Designing a minibinder for the oxygen regulatory protein NreC

How can a small protein cover exposed hydrophobic side chains while satisfying the charged residues and loop backbone beside them? This site on the bacterial oxygen regulatory protein NreC poses that problem to an 85-residue helical minibinder. All structures and binding changes here are computed from modelled interfaces, not measured.

Target sequence: MAKIRVLLTDDHTLFRQGIRTLLSAENDMEVAGEAGNASDAVTVARQVRPDVVLMDIGMTGMSSFEATRIIRKERPETRVVFLSMYDDEDYLAECVDIGASGYVLKESPIDQLVTAIREVHRGGSFLSPRLLTRLVDDFRMQGRGPRQPRFGTLTKRELEILKMLAEGKSVKEIATGFELSVKTVEAHKFNLMRKLDIHNKAQLVQYAIQKKVIRLPEPIPGWG

Starting binder: SKDAEEVEKLIDKLEKIADKNLDPLFALAYGFIMLKKFKKRGVPKSLIKKVLKKLIKVLEKGVKKDPDVSEELLDLVKREYKKYR

Modelled complex:
């Protein structure tokens, strides 16, 4: 059974060694070469003729994007997956422009990298799910901008209830605290969630933190 | 105009991504990024509408082929498109 032949490109020796070990545990792939910079990646790709190149962004010297253009032009069969510390839109746009097949965040679990290698080898593409989720959420929030008519402005009471819900108080606790019926508080909760197009508690907490209605006790992953 | 040329290049690229049986979400991500840049730069709304129309077509194909493309995403882009007429 022919293994997927992978070229690892990263200027951090220990990181490359760790990735090499993890990929060697997979029965369907092997590390066919390594490079510590983008210029060497071009040279090694010519010699090794890998199926997939893992290309780190941010190495010194030749740009990783320029090296990718050269590798792809010289051997279109070689697929390139970028590795990045950054969920950066400009890097992703450049990745697509130059014909790379994948973009994986270095903080991602190794199984996402393995999946990316397999997908691009089959002729597909791969984008780290966290980055995709962020892009969709950004678009959704823009699409939820001013509506006609705009009813997204919360009343003072709705804002107070949003704050208490985001702090983890129950509808019953809120009703007691405001001397309102449970039914009245539920009506306010329903209305504010409709106005904000929010469907679950995680979304409600995320919105409250984003708008500084409450302080975040720990960072919510993926918010920029 | 320069804006029109850049929009046509984007539309062509989205078509090529869709034609190669690539992940329609990859095309959508690229389209969202470029729409954001175009809006910041003040690209005419008629050109923005063209990009949104192309993304809808990519997503319509994706709903049929790719389980990760949801009707909800398609409806989201359709709602944005309607804001321009």
């Amino acid at each position: 059974m022919a293994k997927i032949r992978v070229l690892l490109t990263d200027d951090h020796t220990l990181f490359r060694q760790g990735i090499r070990t993890l990929l060697s545990a997979e029965n369907d792939m092997e590390v066919a070469g390594e490079a510590g910079n983008a210029s060497d990646a071009v040279t090694v790709a010519r010699q090794v003729r890998p199926d997939v190149v893992l290309m780190d962004i941010g190495m010194t010297g030749m740009s990783s994007f320029e090296a990718t253009r050269i590798i792809r032009k010289e051997r279109p069969e070689t697929r390139v997956v970028f590795l990045s510390m950054y969920d950066d839109e400009d890097y992703l746009a450049e990745c697509v422009d130059i014909g790379a097949s994948g973009y994986v965040l270095k903080e991602s679990p190794i199984d996402q990298l393995v999946t990316a290698i397999r997908e691009v080898h089959r002729g597909g593409s791969f984008l780290s799910p966290r980055l995709l989720t962020r892009l969709v959420d950004d678009f959704r929030m823009q699409g939820r901008g001013p509506r006609q008519p705009r009813f997204g402005t919360l009343t003072k009471r709705e804002l107070e209830i949003l704050k208490m819900l985001a702090e983890g108080k129950s509808v019953k606790e809120i009703a007691t605290g405001f001397e309102l019926s449970v039914k009245t508080v539920e009506a306010h909760k329903f209305n504010l969630m409709r106005k904000l197009d929010i469907h679950n508690k995680a979304q409600l907490v995320q919105y409250a933190i984003q708008k500084k209605v409450i302080r975040l006790p720990e960072p919510i992953p993926g918010w920029g | 105009s320069k804006d029109a040329e850049e929009v046509e290049k984007l539309i062509d690229k989205l078509e090529k991504i869709a034609d190669k049986n690539l992940d329609p979400l990859f095309a959508l991500a690229y389209g969202f990024i470029m729409l954001k840049k175009f809006k910041k730069r003040g690209v005419p709304k008629s050109l923005i509408k063209k990009v949104l129309k192309k993304l809808i077509k990519v997503l319509e194909k994706g709903v049929k082929k790719d389980p990760d493309v949801s009707e909800e995403l398609l409806d989201l882009v359709k709602r944005e498109y309607k804001k321009y007429r």

Initially, the binder's second helix lies against target Val96, Leu127 and Leu135, while its third and fourth helices meet target Phe139. Binder lysines pair with target Glu89, Asp90 and Asp97. Each candidate mutates the parent sequence, meaning the best binder so far.

1. What would you expect from Asn21Phe, in the loop after the first helix? Result: Expect weaker binding. The asparagine has no steady target contact, and with phenylalanine the binder cannot be placed reliably, so the cause is unclear. The parent sequence stays.

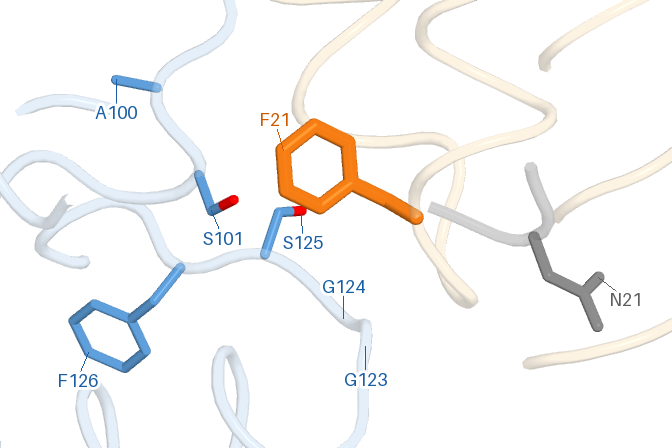
Asn21Phe overlaid on the earlier pose near target Ser101, Gly124 and Ser125, with the old side chain gray, the new one orange and target residues blue. In every panel, a dashed line is a polar contact in that particular model; the description keeps to bonds found in a majority of the models.

2. Is Lys20Glu, in the first helix, an upgrade or a downgrade? Result: A predicted upgrade, and it is kept. Lysine makes no lasting contact, whereas glutamate grazes target Gly123, and binder Asp23 gains a hydrogen bond to target Ser125. Removing a positive charge may help the neighbouring loop settle.

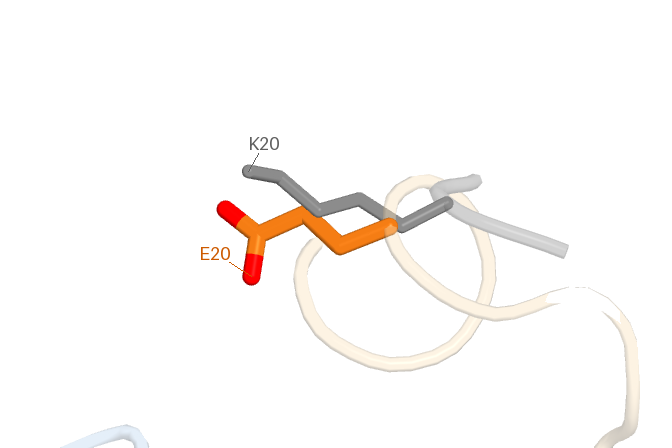
Lys20Glu, with no target residue close enough to draw.

3. What happens to binding with Lys50Arg, in the third helix? Result: Predicted binding gets much weaker, so lysine stays. Neither side chain engages the target. Binder Asp23 trades a hydrogen bond to target Ser125 for packing, and binder Tyr30 loses packing against target Asp97, but why this mutation disturbs them is unexplained.

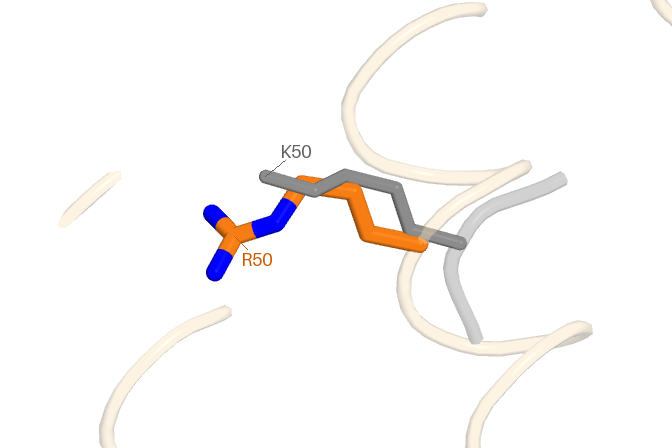
Lys50Arg, with no target residue within drawing range.

4. How does Lys37Arg, in the second helix, compare with the parent sequence? Result: It is predicted to bind better and is carried forward. Arginine preserves the salt bridge to target Asp90 and adds a hydrogen bond to target Thr184, plausibly because its broad guanidinium group can serve both partners.

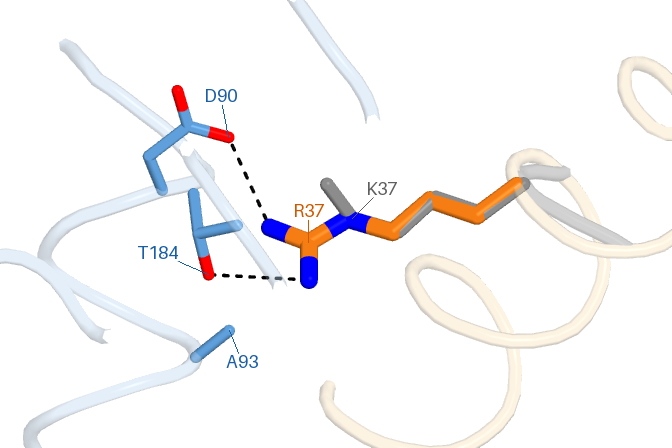
Lys37Arg near target Asp90, Ala93 and Thr184, with the old binder overlaid on the new pose.

5. How would you characterise Tyr30Trp with Arg37Ala, both in the second helix? Result: Strongly unfavourable for predicted binding, and neither is kept. Binder Tyr30 normally covers target Ala93, Val96 and Asp97 and hydrogen-bonds to the last, while binder Arg37 holds target Asp90 and Thr184. The candidate has no dependable pose. Added bulk, lost polar bonds or both could be responsible.

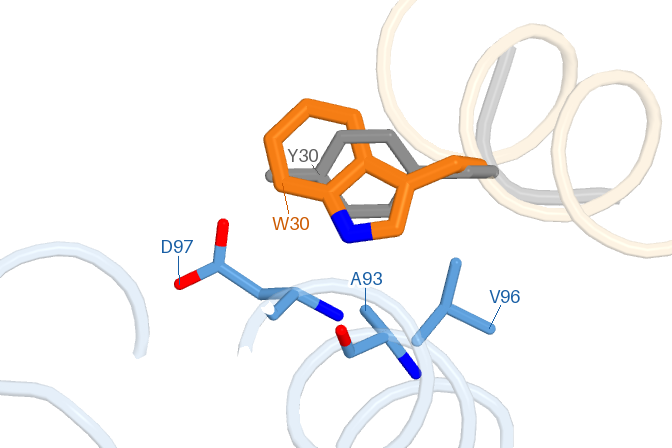
Tyr30Trp overlaid on the earlier pose beside target Ala93, Val96 and Asp97.

6. What happens to affinity when Leu52Ile enters the third helix? Result: Computed affinity falls sharply, so leucine stays. Leucine rests against target Phe139, but isoleucine, branching closer to the backbone, apparently cannot reach it. Contacts with target Ser125, Phe126 and Thr184 are also lost elsewhere.

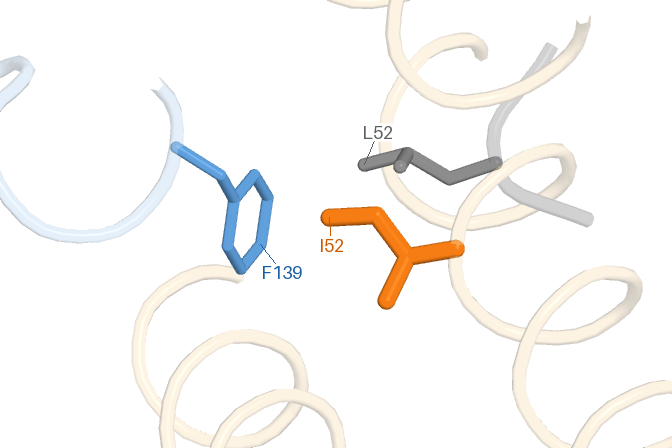
Leu52Ile beside target Phe139.

7. What would you expect from Leu22Tyr in the loop with Leu76Ile in the fourth helix? Result: Expect much weaker binding; both are dropped. Tyrosine still lies against target Gly123 but lacks the parent's backbone hydrogen bond to it. Isoleucine retains contact with target Phe139 and Arg140. Hydrogen bonds to target Thr184 and the Ser125 backbone also disappear, and neither mutation can be blamed alone.

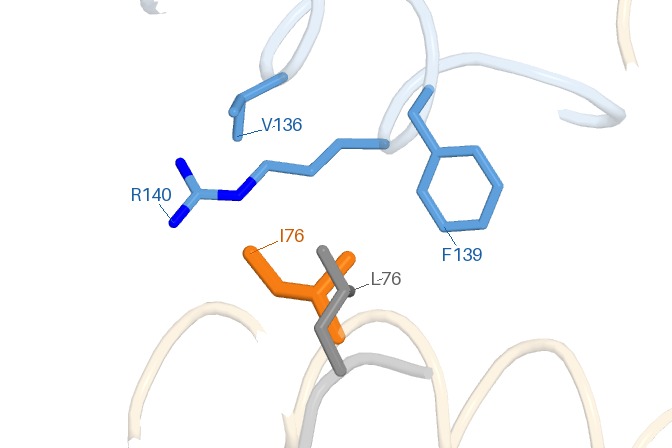
Leu76Ile among target Val136, Phe139 and Arg140.

8. Is Asn21Phe an upgrade or a downgrade on the current parent sequence? Result: A predicted downgrade, and it is set aside. Asparagine only skims target Gly123 to Ser125, while phenylalanine presses against target Ser101, Gly124 and Ser125. However, binder Lys13 exchanges its salt bridge with target Asp97 for a bond to the Val96 backbone, and binder Phe26 and Ile33 lose some packing. Fitting the ring may displace other parts of the interface.

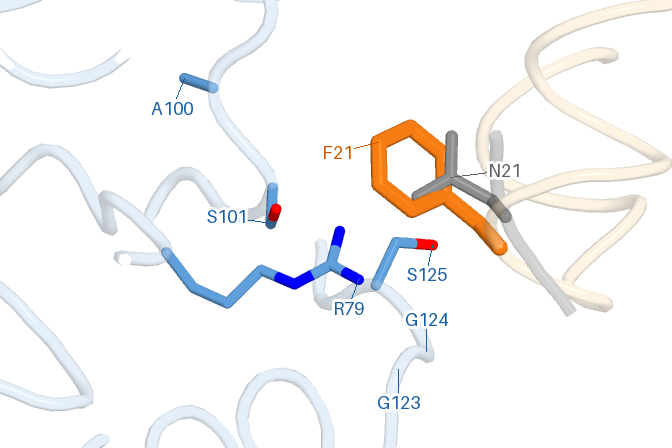
Asn21Phe near target Arg79, Ser101, Gly124 and Ser125.

9. What happens to binding with Phe26Tyr and Arg37Thr in the second helix? Result: Modelled binding gets far weaker, and the parent sequence stands. Binder Phe26 nestles among target residues including Val96, Ala100 and Leu127, where a hydroxyl may be hard to bury. Threonine cannot reproduce arginine's salt bridge to target Asp90. With no trustworthy pose, both explanations remain tentative.

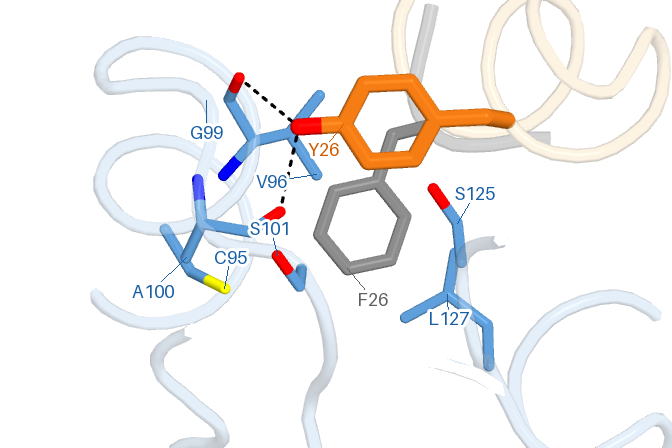
Phe26Tyr among target Val96, Ala100, Ser101, Ser125 and Leu127.

10. How does Leu25Arg, early in the second helix, compare with the parent sequence? Result: It is predicted to underperform and is not kept. Leucine touches target Leu127 and Leu132, arginine only Leu132. Binder Asp23 loses hydrogen bonds to target Ser125, although binder Leu35 gains contact with target Phe139. A charge probably suits this leucine patch poorly.

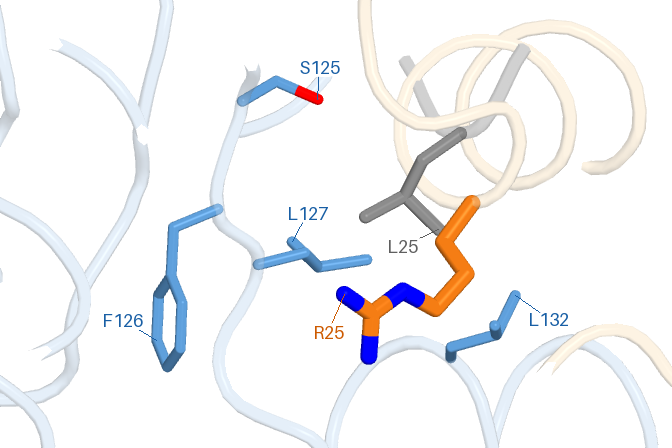
Leu25Arg beside target Ser125, Phe126, Leu127 and Leu132.

11. How would you characterise Glu20Ala in the first helix? Result: Neutral, with predicted binding roughly unaltered, so glutamate stays. Both residues brush target Arg79, and alanine also grazes target Gly123. Binder Asn21 gains a hydrogen bond to that arginine as binder Arg37 loses its bond to target Thr184. The earlier gain at this position may therefore owe more to removing lysine than to adding an acid.

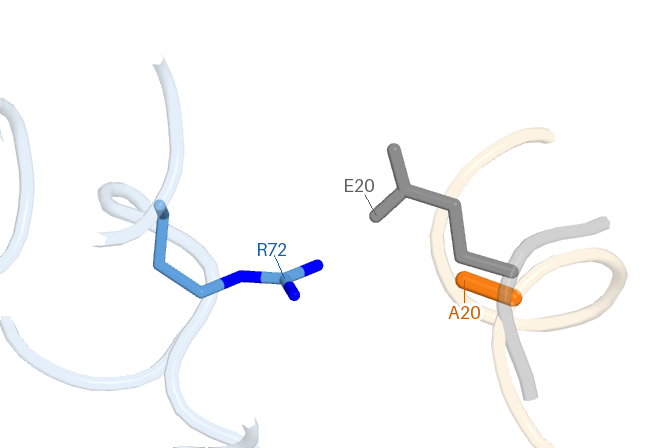
Glu20Ala near target Arg72.

12. What happens to affinity when Val77Trp enters the fourth helix? Result: Predicted affinity drops steeply, and valine remains. Valine sits against target Phe139, whereas the tryptophan candidate has no reliable placement. The large indole may overfill the space around that ring.

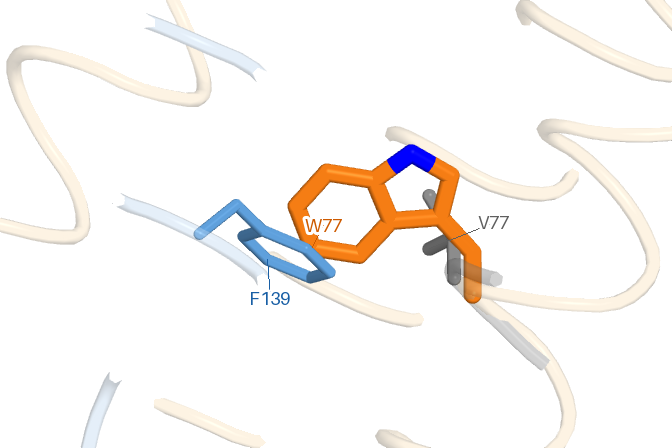
Val77Trp overlaid on the earlier pose beside target Phe139.

13. What would you expect from Glu6Lys in the first helix? Result: Expect weaker binding; glutamate is retained. It lightly touches target Lys183, while the new lysine finds no stable partner and binder Arg37 loses its bond to target Thr184. Charge repulsion is plausible, though the original contact is marginal.

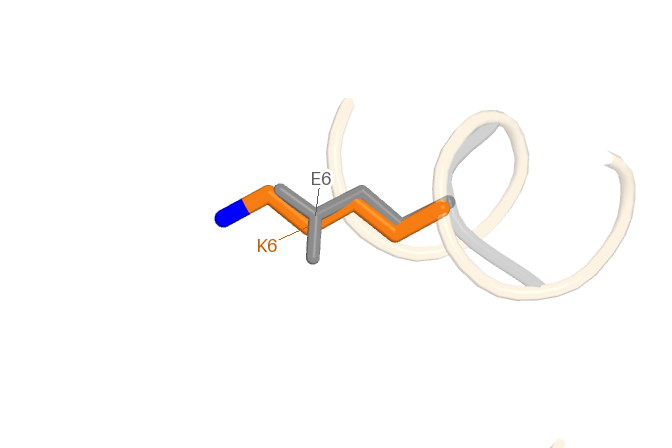
Glu6Lys, with the old binder overlaid on the new pose and no target residue near enough to draw.

14. Is Phe32Leu in the second helix with Leu52Tyr in the third an upgrade or a downgrade? Result: A large predicted downgrade, so neither carries forward. Both positions still meet target Phe139, but the smaller residue at 32 loses target Val136 while keeping Leu135. The salt bridge to target Asp97 and a bond to the target's Ser125 backbone also go. Redistributing bulk may shift the helices, though the individual effects are unresolved.

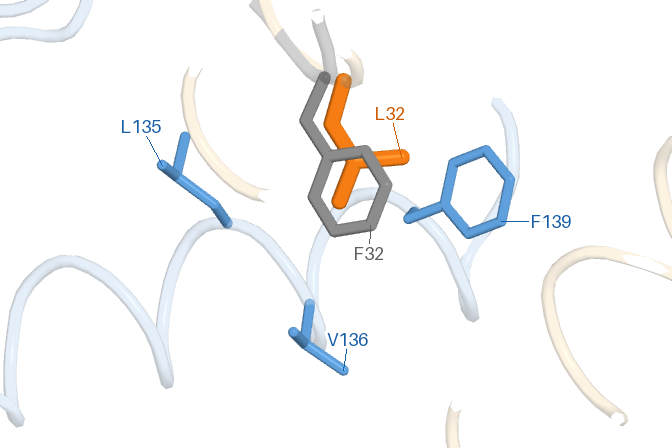
Phe32Leu beside target Leu135, Val136 and Phe139.

15. What happens to binding with Glu20Tyr in the first helix and Lys39Tyr in the second? Result: It is predicted to weaken, and both are discarded. Where glutamate only skims the surface, binder Tyr20 packs against and hydrogen-bonds with target Arg72 and Arg79. Binder Tyr39 replaces a hydrogen bond to target Gln142 with packing. These contacts do not clearly explain the decline.

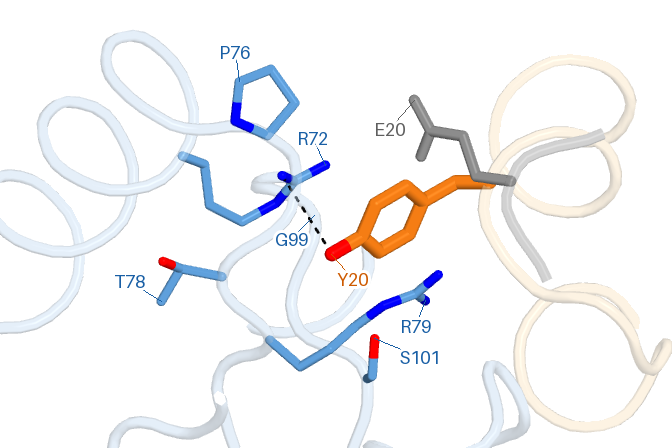
Glu20Tyr near target Arg72, Pro76, Arg79 and Ser101.

16. How does Asn21Phe in the loop with Phe26Leu in the second helix compare with the parent sequence? Result: It is predicted to bind better, and both are kept. Binder Phe21 turns a glancing contact into packing against target Ser101 and Ser125. Binder Leu26 covers less than phenylalanine but retains target Val96, Ser101 and Ser125. Binder Glu20 gains salt bridges to target Arg72 and Arg79, while the bond to target Thr184 is lost. Since Asn21Phe alone fares worse on this parent, leucine may make room for the ring. Phe26Leu alone is untested.

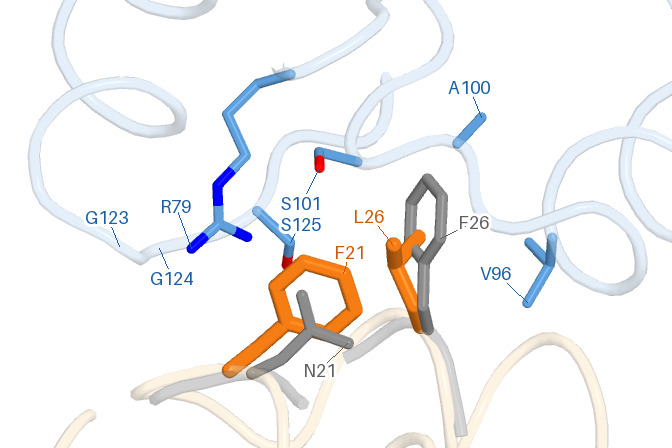
Phe26Leu and Asn21Phe near target Arg79, Val96, Ser101 and Ser125.

17. How would you characterise the loop mutations Leu22Lys and Pro44Ser together? Result: About neutral for predicted binding, so the parent sequence stays. Lysine gives up leucine's packing and backbone hydrogen bond with target Gly123, and binder position 44 has no steady contact either way. The Gly123 contact seems dispensable here, unless the serine compensates indirectly.

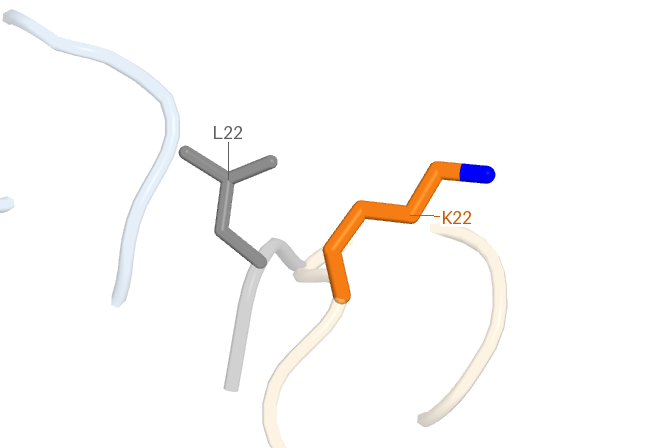
Leu22Lys, with the old binder overlaid on the new pose and no target residue within drawing range.

18. What happens to affinity when Leu25Val and Lys40Ala enter the second helix? Result: Computed affinity rises, and both are adopted. In this parent, leucine only brushes target Ser125 and Leu132, whereas valine packs against target Leu127. Neither residue at binder position 40 makes a lasting contact. A snugger hydrophobic fit is plausible, but the pair shares the credit.

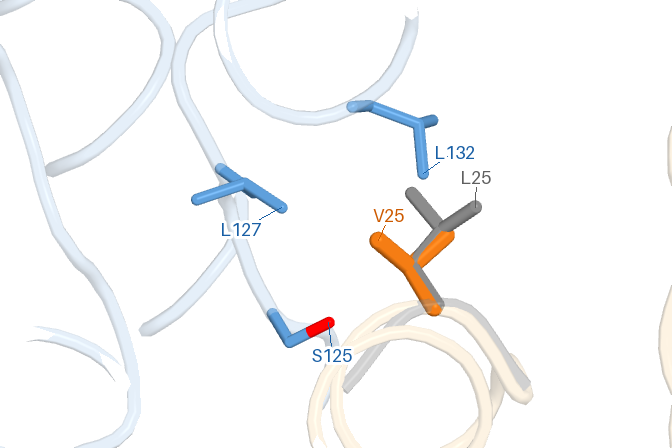
Leu25Val beside target Ser125, Leu127 and Leu132.

Candidate 18 is the best design overall, carrying Lys20Glu, Asn21Phe, Leu25Val, Phe26Leu, Lys37Arg and Lys40Ala. Its interface is confidently modelled, and it is predicted to bind far better than the starting design.

Final binder: SKDAEEVEKLIDKLEKIADEFLDPVLALAYGFIMLKRFKARGVPKSLIKKVLKKLIKVLEKGVKKDPDVSEELLDLVKREYKKYR

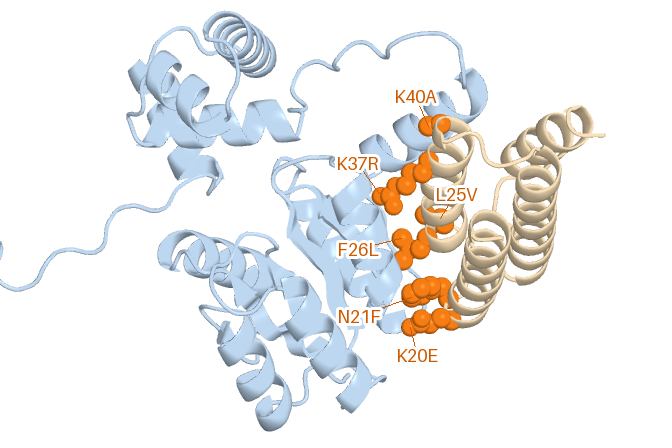
The final complex, with the target pale blue, the binder pale orange and side chains that differ from the start shown as orange spheres.

What does NreC want from a binder? The predictions favour a closely fitted hydrophobic centre. Binder Phe21 paired with Leu26 covers target Ser101 and Ser125, binder Val25 meets target Leu127, and binder Tyr30 and Ile33 cover the target helix around Ala93. Binder Phe32, Leu52, Leu76 and Val77 surround target Phe139, and every candidate altering that group fares much worse.

Around this centre, the predictions favour complementary charges: binder Lys13, Lys36 and Arg37 opposite target Asp97, Glu89 and Asp90. Binder Glu20 faces target Arg72 and Arg79, although alanine does about as well in an earlier parent, and binder Asp23 hydrogen-bonds to target Ser125. On the binder, they discourage positive charge at positions 6, 20 and 25, tryptophan at 77, phenylalanine at both 21 and 26, and even the seemingly mild Leu52Ile and Lys50Arg.